Mutating an antibody Fv against a FeoA family protein

The target is a FeoA family protein from Nostocales: MFTPFSFTGCSLELLKPGEKGIIISCKTQDESIRKKLISMGITTGNSIILEQQFPSLIVKFNNISMTIDRQTARAIYVRVVDG

The starting Fv, with heavy chain (HC) and light chain (LC) each numbered sequentially: VH: QVQLQQSGADLVRPGASVKLSCTASGFTVTSLYIHWVKQRPEQGLEWIGRINLKNGDTKYAPKFQDKATLTADTSSNTAYLQLSSLTSEDTAVYYCGRFFDDGSWGQGTTLTVSS VL: DIVMTQSQKLMSTSVGDRVSITCKASQIIIFFVAWYQQKPGQSPKPLIYLASKRHTGVPDRFTGSGSGTDFTLTINNVQSDDLADYFCLQEFESPRTFGAGTKLELK

Co-folded model of the target and the binder:
Amino acid sequence: MFTPFSFTGCSLELLKPGEKGIIISCKTQDESIRKKLISMGITTGNSIILEQQFPSLIVKFNNISMTIDRQTARAIYVRVVDG
Amino acid sequence: QVQLQQSGADLVRPGASVKLSCTASGFTVTSLYIHWVKQRPEQGLEWIGRINLKNGDTKYAPKFQDKATLTADTSSNTAYLQLSSLTSEDTAVYYCGRFFDDGSWGQGTTLTVSS
Amino acid sequence: DIVMTQSQKLMSTSVGDRVSITCKASQIIIFFVAWYQQKPGQSPKPLIYLASKRHTGVPDRFTGSGSGTDFTLTINNVQSDDLADYFCLQEFESPRTFGAGTKLELK
């Protein structure tokens, strides 16, 4: 049950379908990923829902469903909300 | 917008049980959680627990684990709070509500436990 | 349990003033704080979520700020309609916990 990590958050890529997360940080050194995050309007405090894991990641952000590549999703850290 | 309608005021005797209801309308598929909160003038607001209306999953504050039972009727979008073994400490206004970016609360149900 | 402390229970103000109501968490909760307004006989009304985001319909004279453990609700240009109790709520973990409230009244 207990893990060595604090429960502050996890990568968006690791959410289960239907889970809602609040974005707590974005971490990347990749310029193309950073530009994509900016263009999507991904900022801390915004909510994001993982809608589909397979065959591709589909998220709902600002009430718009969109496909997101896994590298971009790995850069987004969320806290999963428990209602 | 989600609207929450709660059952009416109730007057009950110590030792009894009561079941309060909270019906959601203005339906949305993005959030299915209903939270319950107790309010007393001297003790302020206390979170009782929450329930997922779709699958019935519950979580309780430890203080209320032996007092409260949360259930749901998915077909009517109704959450229930059952309070058992009532004492004068259970006299309060009880709210159902939604948190984060929704923030909607019901109008409250006044429960009076009196001999 | 995370304790949310509102150190001022009562604040006196005048219409047009700027008032700051504070809330301190007993541990780091990032920005997982909400603020509510409650008038006698009414249910709480949402003002702010996630420390700084206003709920729909909330006037922009209400602003939330802070992160970590220290949070502030600021009311600019106080109106008579703003006289109420104000509560913070942590939304970081279960059980959710509320501050004891700050009552705002006119001088």

All structures and binding effects described here are computed, and none has been measured.

1. The first variant is LC K53D/R96I. In the starting design, LC K53 rests against target G45, and LC R96 hydrogen bonds to the backbone of target G83. The pair is predicted to impair binding severely, and no reliable bound structure emerges. Neither replacement can donate a side-chain hydrogen bond, which may matter beside exposed target backbone. The parent sequence is kept.

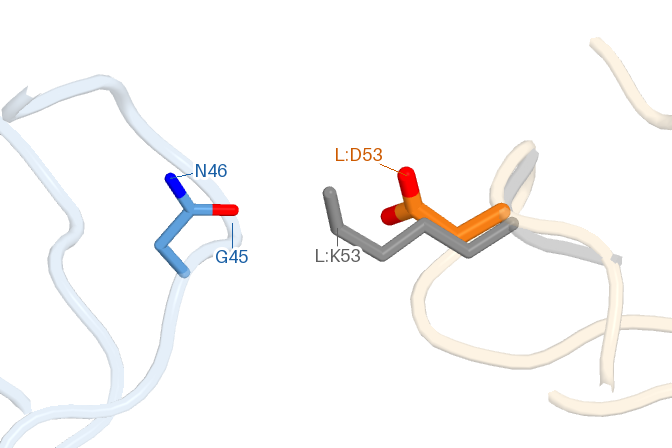
LC K53D, laid onto the earlier design's pose, near target G45 and N46, with the old side chain gray, the new one orange and target residues blue. Dashes in these pictures mark polar contacts in a single prediction; the discussion ignores those that don't recur across predictions.

2. In HC H35N/LC F31W, the original histidine touches target G83 and hydrogen bonds to its backbone, while the phenylalanine covers target I22, I24 and G45. The variant comes out behind in the prediction. The pose shifts and HC D101 gains a hydrogen bond to target S47, but asparagine only grazes G83 and tryptophan misses I24. The shorter residue may lack reach, and the larger ring may fit less well.

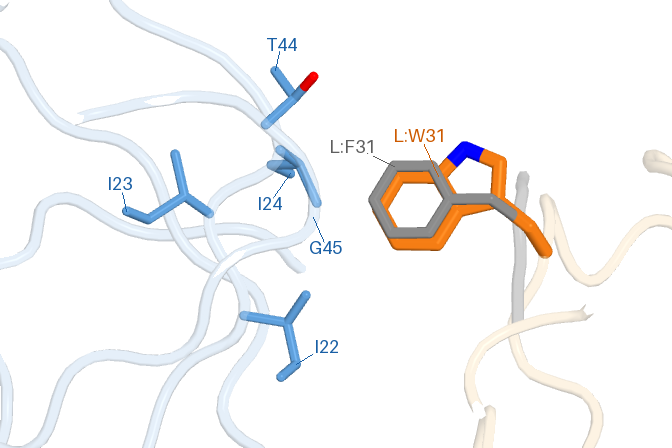
LC F31W with target I22, I24 and G45.

3. HC T30D/F100V changes a threonine with no steady target contact and a ring lying on target V81 and G83. Predicted binding is essentially unchanged, and the parent sequence stays. The aspartate brushes target K60, and the valine keeps only a faint contact with V81. The ring at HC 100 therefore seems dispensable, unless the aspartate offsets its loss.

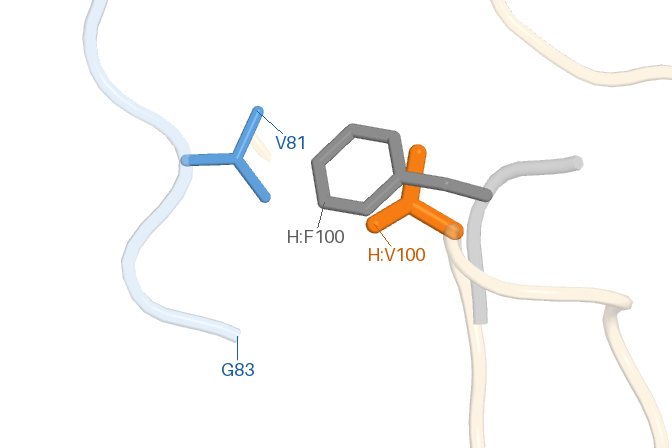
HC F100V with target V81 and G83.

4. HC F100L/LC F31T replaces two rings, the first against target V81 and G83, the second against target I22, I24 and G45. This is computed to be highly unfavorable, leaving the complex without a dependable pose. Since valine was tolerated at HC 100, suspicion falls on LC T31, which is small and polar for a surface made of isoleucines.

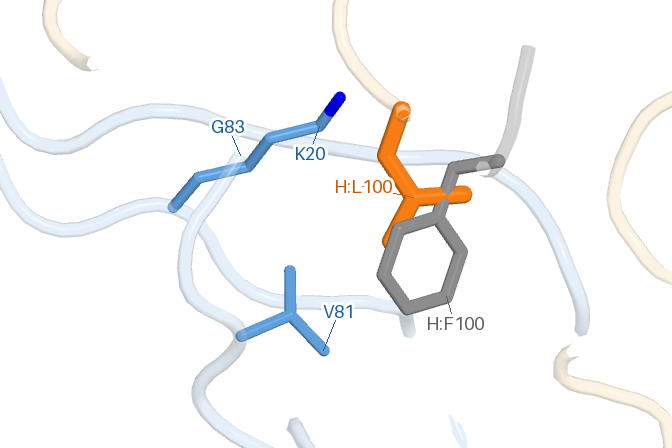
HC F100L with target K20, V81 and G83.

5. LC F31Y/E93Q adds a hydroxyl to the ring over target I22, I24 and G45 and neutralizes a glutamate that just reaches target R79. The variant falls behind in the prediction. Tyrosine only skims I24, and glutamine has no steady contact. HC H35 loses target G83 and LC F32 loses I24, although HC D101 bonds to target S47 and LC I30 meets target F7. The hydroxyl may disturb a close nonpolar fit, and the lost attraction to R79 could also contribute.

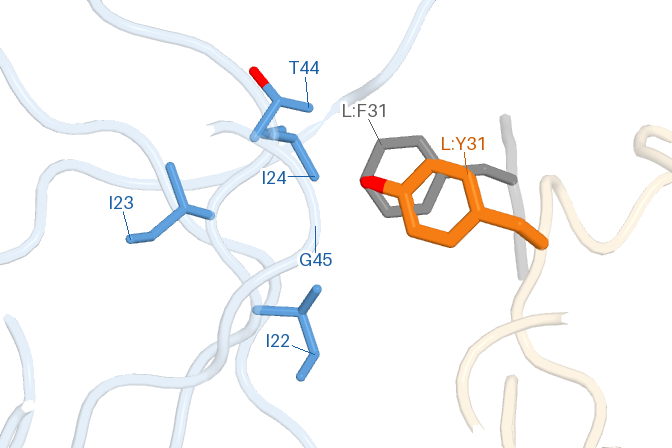
LC F31Y with target I22, I24 and G45.

6. LC I30R/L50F alters an isoleucine at the edge of target I24 and a leucine seated on target I22 and G45. The mutations are predicted to impair binding greatly, and the Fv cannot be placed with confidence. A charge beside the hydrophobic patch or an oversized ring against it could each be responsible.

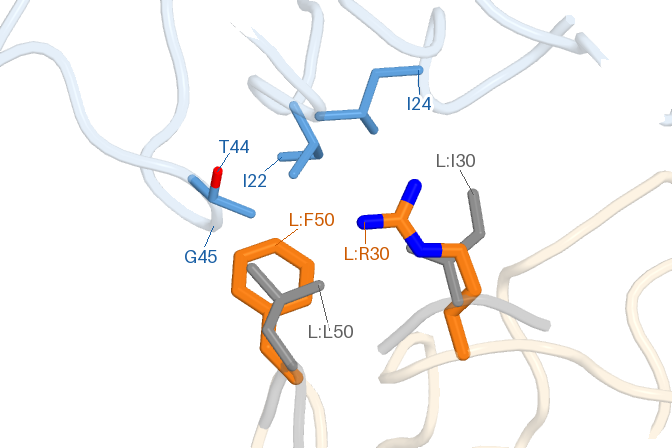
LC L50F and I30R with target I22, I24, T44 and G45.

7. HC H35T/LC F31L revisits the histidine bonded to target G83 and the ring spanning target I22, I24 and G45. It comes out far behind in the prediction, with no trustworthy pose. Threonine may be too short to reach G83, and leucine, though hydrophobic, lacks a broad flat face. Four different replacements of LC F31 have now accompanied predicted losses, which suggests a preference for phenylalanine, although none was tested alone.

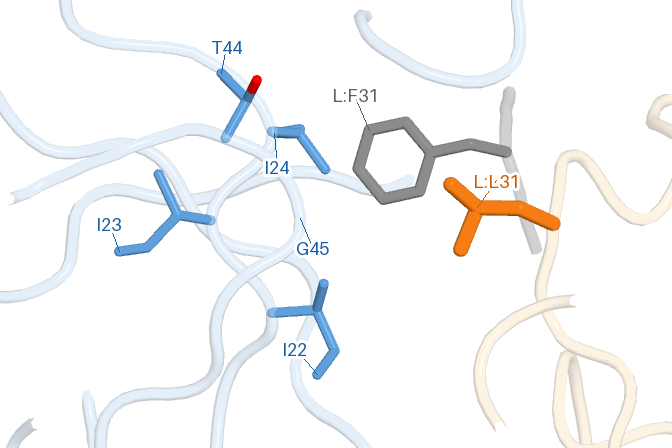
LC F31L with target I22, I24 and G45.

8. LC K53N/F92Y changes the lysine against target G45 and a phenylalanine that lies along target R79 and hydrogen bonds to it through its own backbone. The result is computed to be unfavorable. Tyrosine preserves both interactions with R79, whereas asparagine makes no lasting contact. The shortening of LC 53 is thus the more visible explanation.

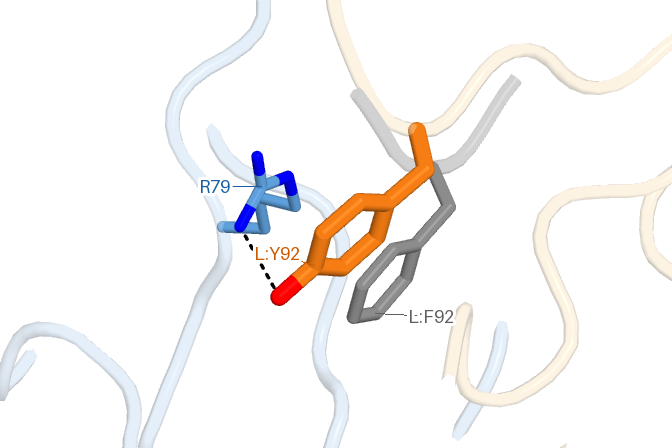
LC F92Y with target R79.

9. HC F99L/LC E93D trims a residue with no steady target contact and an acid in light contact with target R79. This variant comes out ahead in the prediction and becomes the parent sequence. Leucine still has no steady contact, and aspartate still only grazes R79. HC R50 now touches target G83, while HC H35 loses its hydrogen bond there. These small changes do not explain the gain.

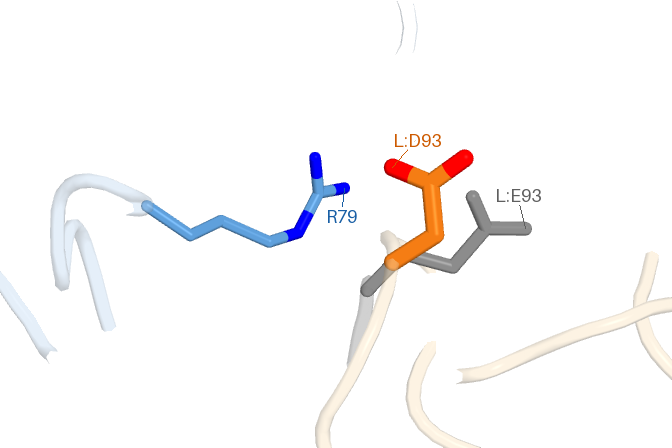
LC E93D with target R79.

10. In HC Y33H/LC L50M, the outgoing tyrosine lies on target D82 and G83, and the outgoing leucine on target I22 and G45. The pair is predicted to impair binding. Both replacements keep those contacts, and histidine adds a hydrogen bond to the G83 backbone. However, HC R50 loses its contact with G83 and LC R96 its bond to it. The new bond may come at the expense of its neighbors.

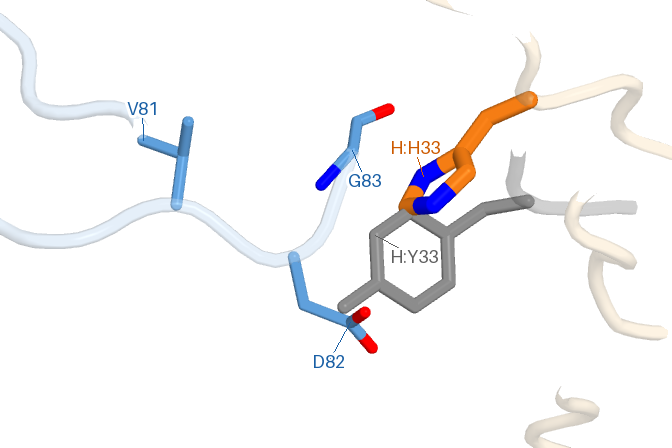
HC Y33H with target V81, D82 and G83.

11. HC Y33F/LC F92M removes the hydroxyl from the ring over target D82 and G83 and replaces the ring beside target R79. The variant draws level with the parent sequence in the prediction and is not adopted. Both positions keep their contacts. The tyrosine hydroxyl appears unnecessary, and the bond from LC 92 to R79 probably tolerates substitution because it uses the binder's backbone.

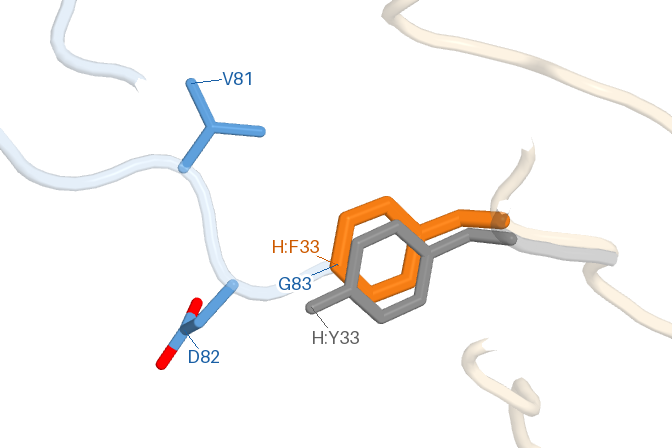
HC Y33F with target V81, D82 and G83.

12. HC Y33F/LC F32I pairs the same mutation over target D82 and G83 with replacement of a ring that bridges target I22, I24 and R79. The combination is computed to be strongly unfavorable, and the pose becomes uncertain. Because HC Y33F was tolerated in variant 11, LC F32I is the likelier cause. A branched side chain may not cover the same surface.

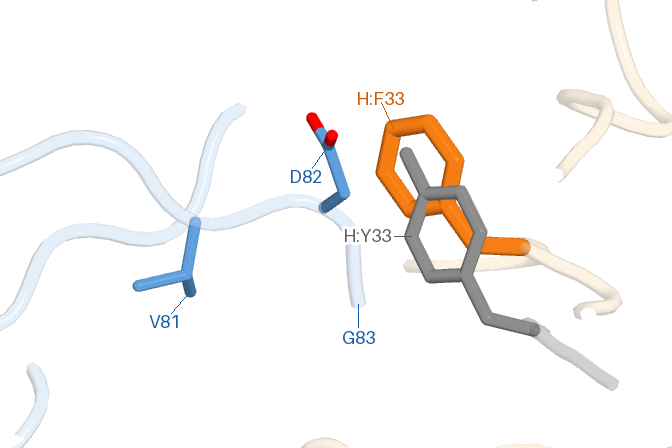
HC Y33F with target V81, D82 and G83.

13. Next is HC D101E/LC R96H. The aspartate formed a salt bridge with target K20 in the starting design but has no steady contact in the current parent sequence, and the arginine bonds to the backbone of target G83. The mutations are predicted to improve binding, and both are carried forward. Glutamate bridges to K20, plausibly through its extra length, and histidine hydrogen bonds to target D82. HC H35 and R50 also settle against D82, with H35 gaining a bond to its backbone as R50 gives up one, along with its G83 contact. Either the restored bridge or the closer grip on D82 could account for the gain.

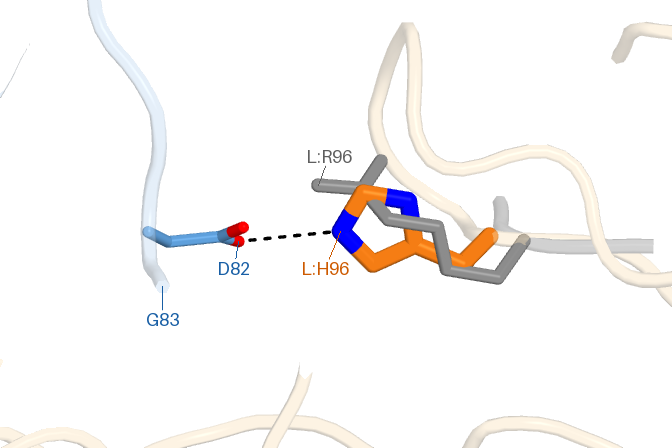
LC R96H with target D82 and G83.

14. HC G103A/LC K53R changes a glycine without steady target contact and the lysine against target G45. It is computed to be favorable and becomes the parent sequence. Arginine keeps the G45 contact and hydrogen bonds to target N46 and to the backbone of T44 and G45, while HC F100 gains contact with target D82. Arginine's long reach and multiple donors probably suit this site, as the shorter aspartate and asparagine seemingly did not. The alanine makes no steady contact, but an indirect contribution is possible.

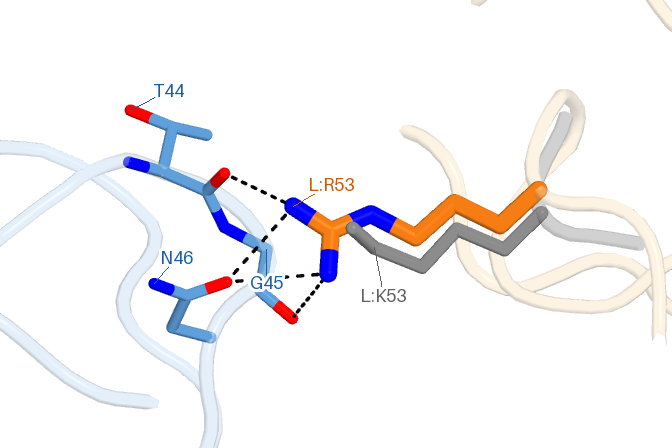
LC K53R with target T44, G45 and N46.

15. LC F32I/F92Y replaces the ring across target I22, I24 and R79 and the ring alongside R79. The variant comes out behind in the prediction. Tyrosine again retains its contacts, while isoleucine trades I24 for target V81. LC F31 also loses I24, LC L50 loses target G45, and LC R53 loses its bond to target T44. This suggests that LC F32 helps seat its neighbors.

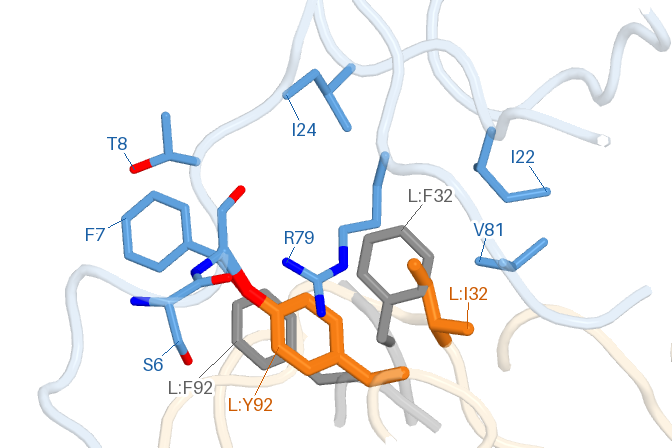
LC F32I and F92Y with target I22, I24, R79 and V81.

The best design is variant 14, which carries HC F99L/D101E/G103A and LC K53R/E93D/R96H and comes out far ahead of the starting design in the prediction: VH: QVQLQQSGADLVRPGASVKLSCTASGFTVTSLYIHWVKQRPEQGLEWIGRINLKNGDTKYAPKFQDKATLTADTSSNTAYLQLSSLTSEDTAVYYCGRLFEDASWGQGTTLTVSS VL: DIVMTQSQKLMSTSVGDRVSITCKASQIIIFFVAWYQQKPGQSPKPLIYLASRRHTGVPDRFTGSGSGTDFTLTINNVQSDDLADYFCLQEFDSPHTFGAGTKLELK

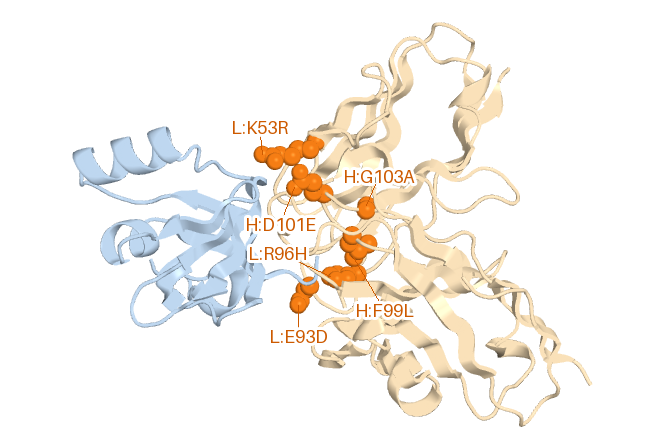
The whole final complex, with the target pale blue, the binder pale orange and side chains that differ from the start as orange spheres.

The predictions favor a close hydrophobic cover for target I22, I24 and G45, supplied by phenylalanines at LC 31 and 32 with LC I30 and L50 beside them. Around that patch, they favor arginine at LC 53 to donate hydrogen bonds to target T44, G45 and N46. Target R79 takes a backbone bond from LC 92, where methionine also seems acceptable, and forms a salt bridge with LC D93 in the final model.

At target D82, the favored arrangement combines a salt bridge from HC R50, hydrogen bonds from histidines at HC 35 and LC 96, and a tyrosine or phenylalanine ring at HC 33. HC 100 appears more forgiving. Glutamate at HC 101 can reach target K20, though that bridge is not a steady feature of the final model.

The predictions argue against replacing LC F31 or F32, adding bulk or charge around them, shortening HC H35 or LC 53, and removing the hydrogen-bond donor at LC 96. Because every variant carries two mutations, these preferences remain inferences about the individual positions.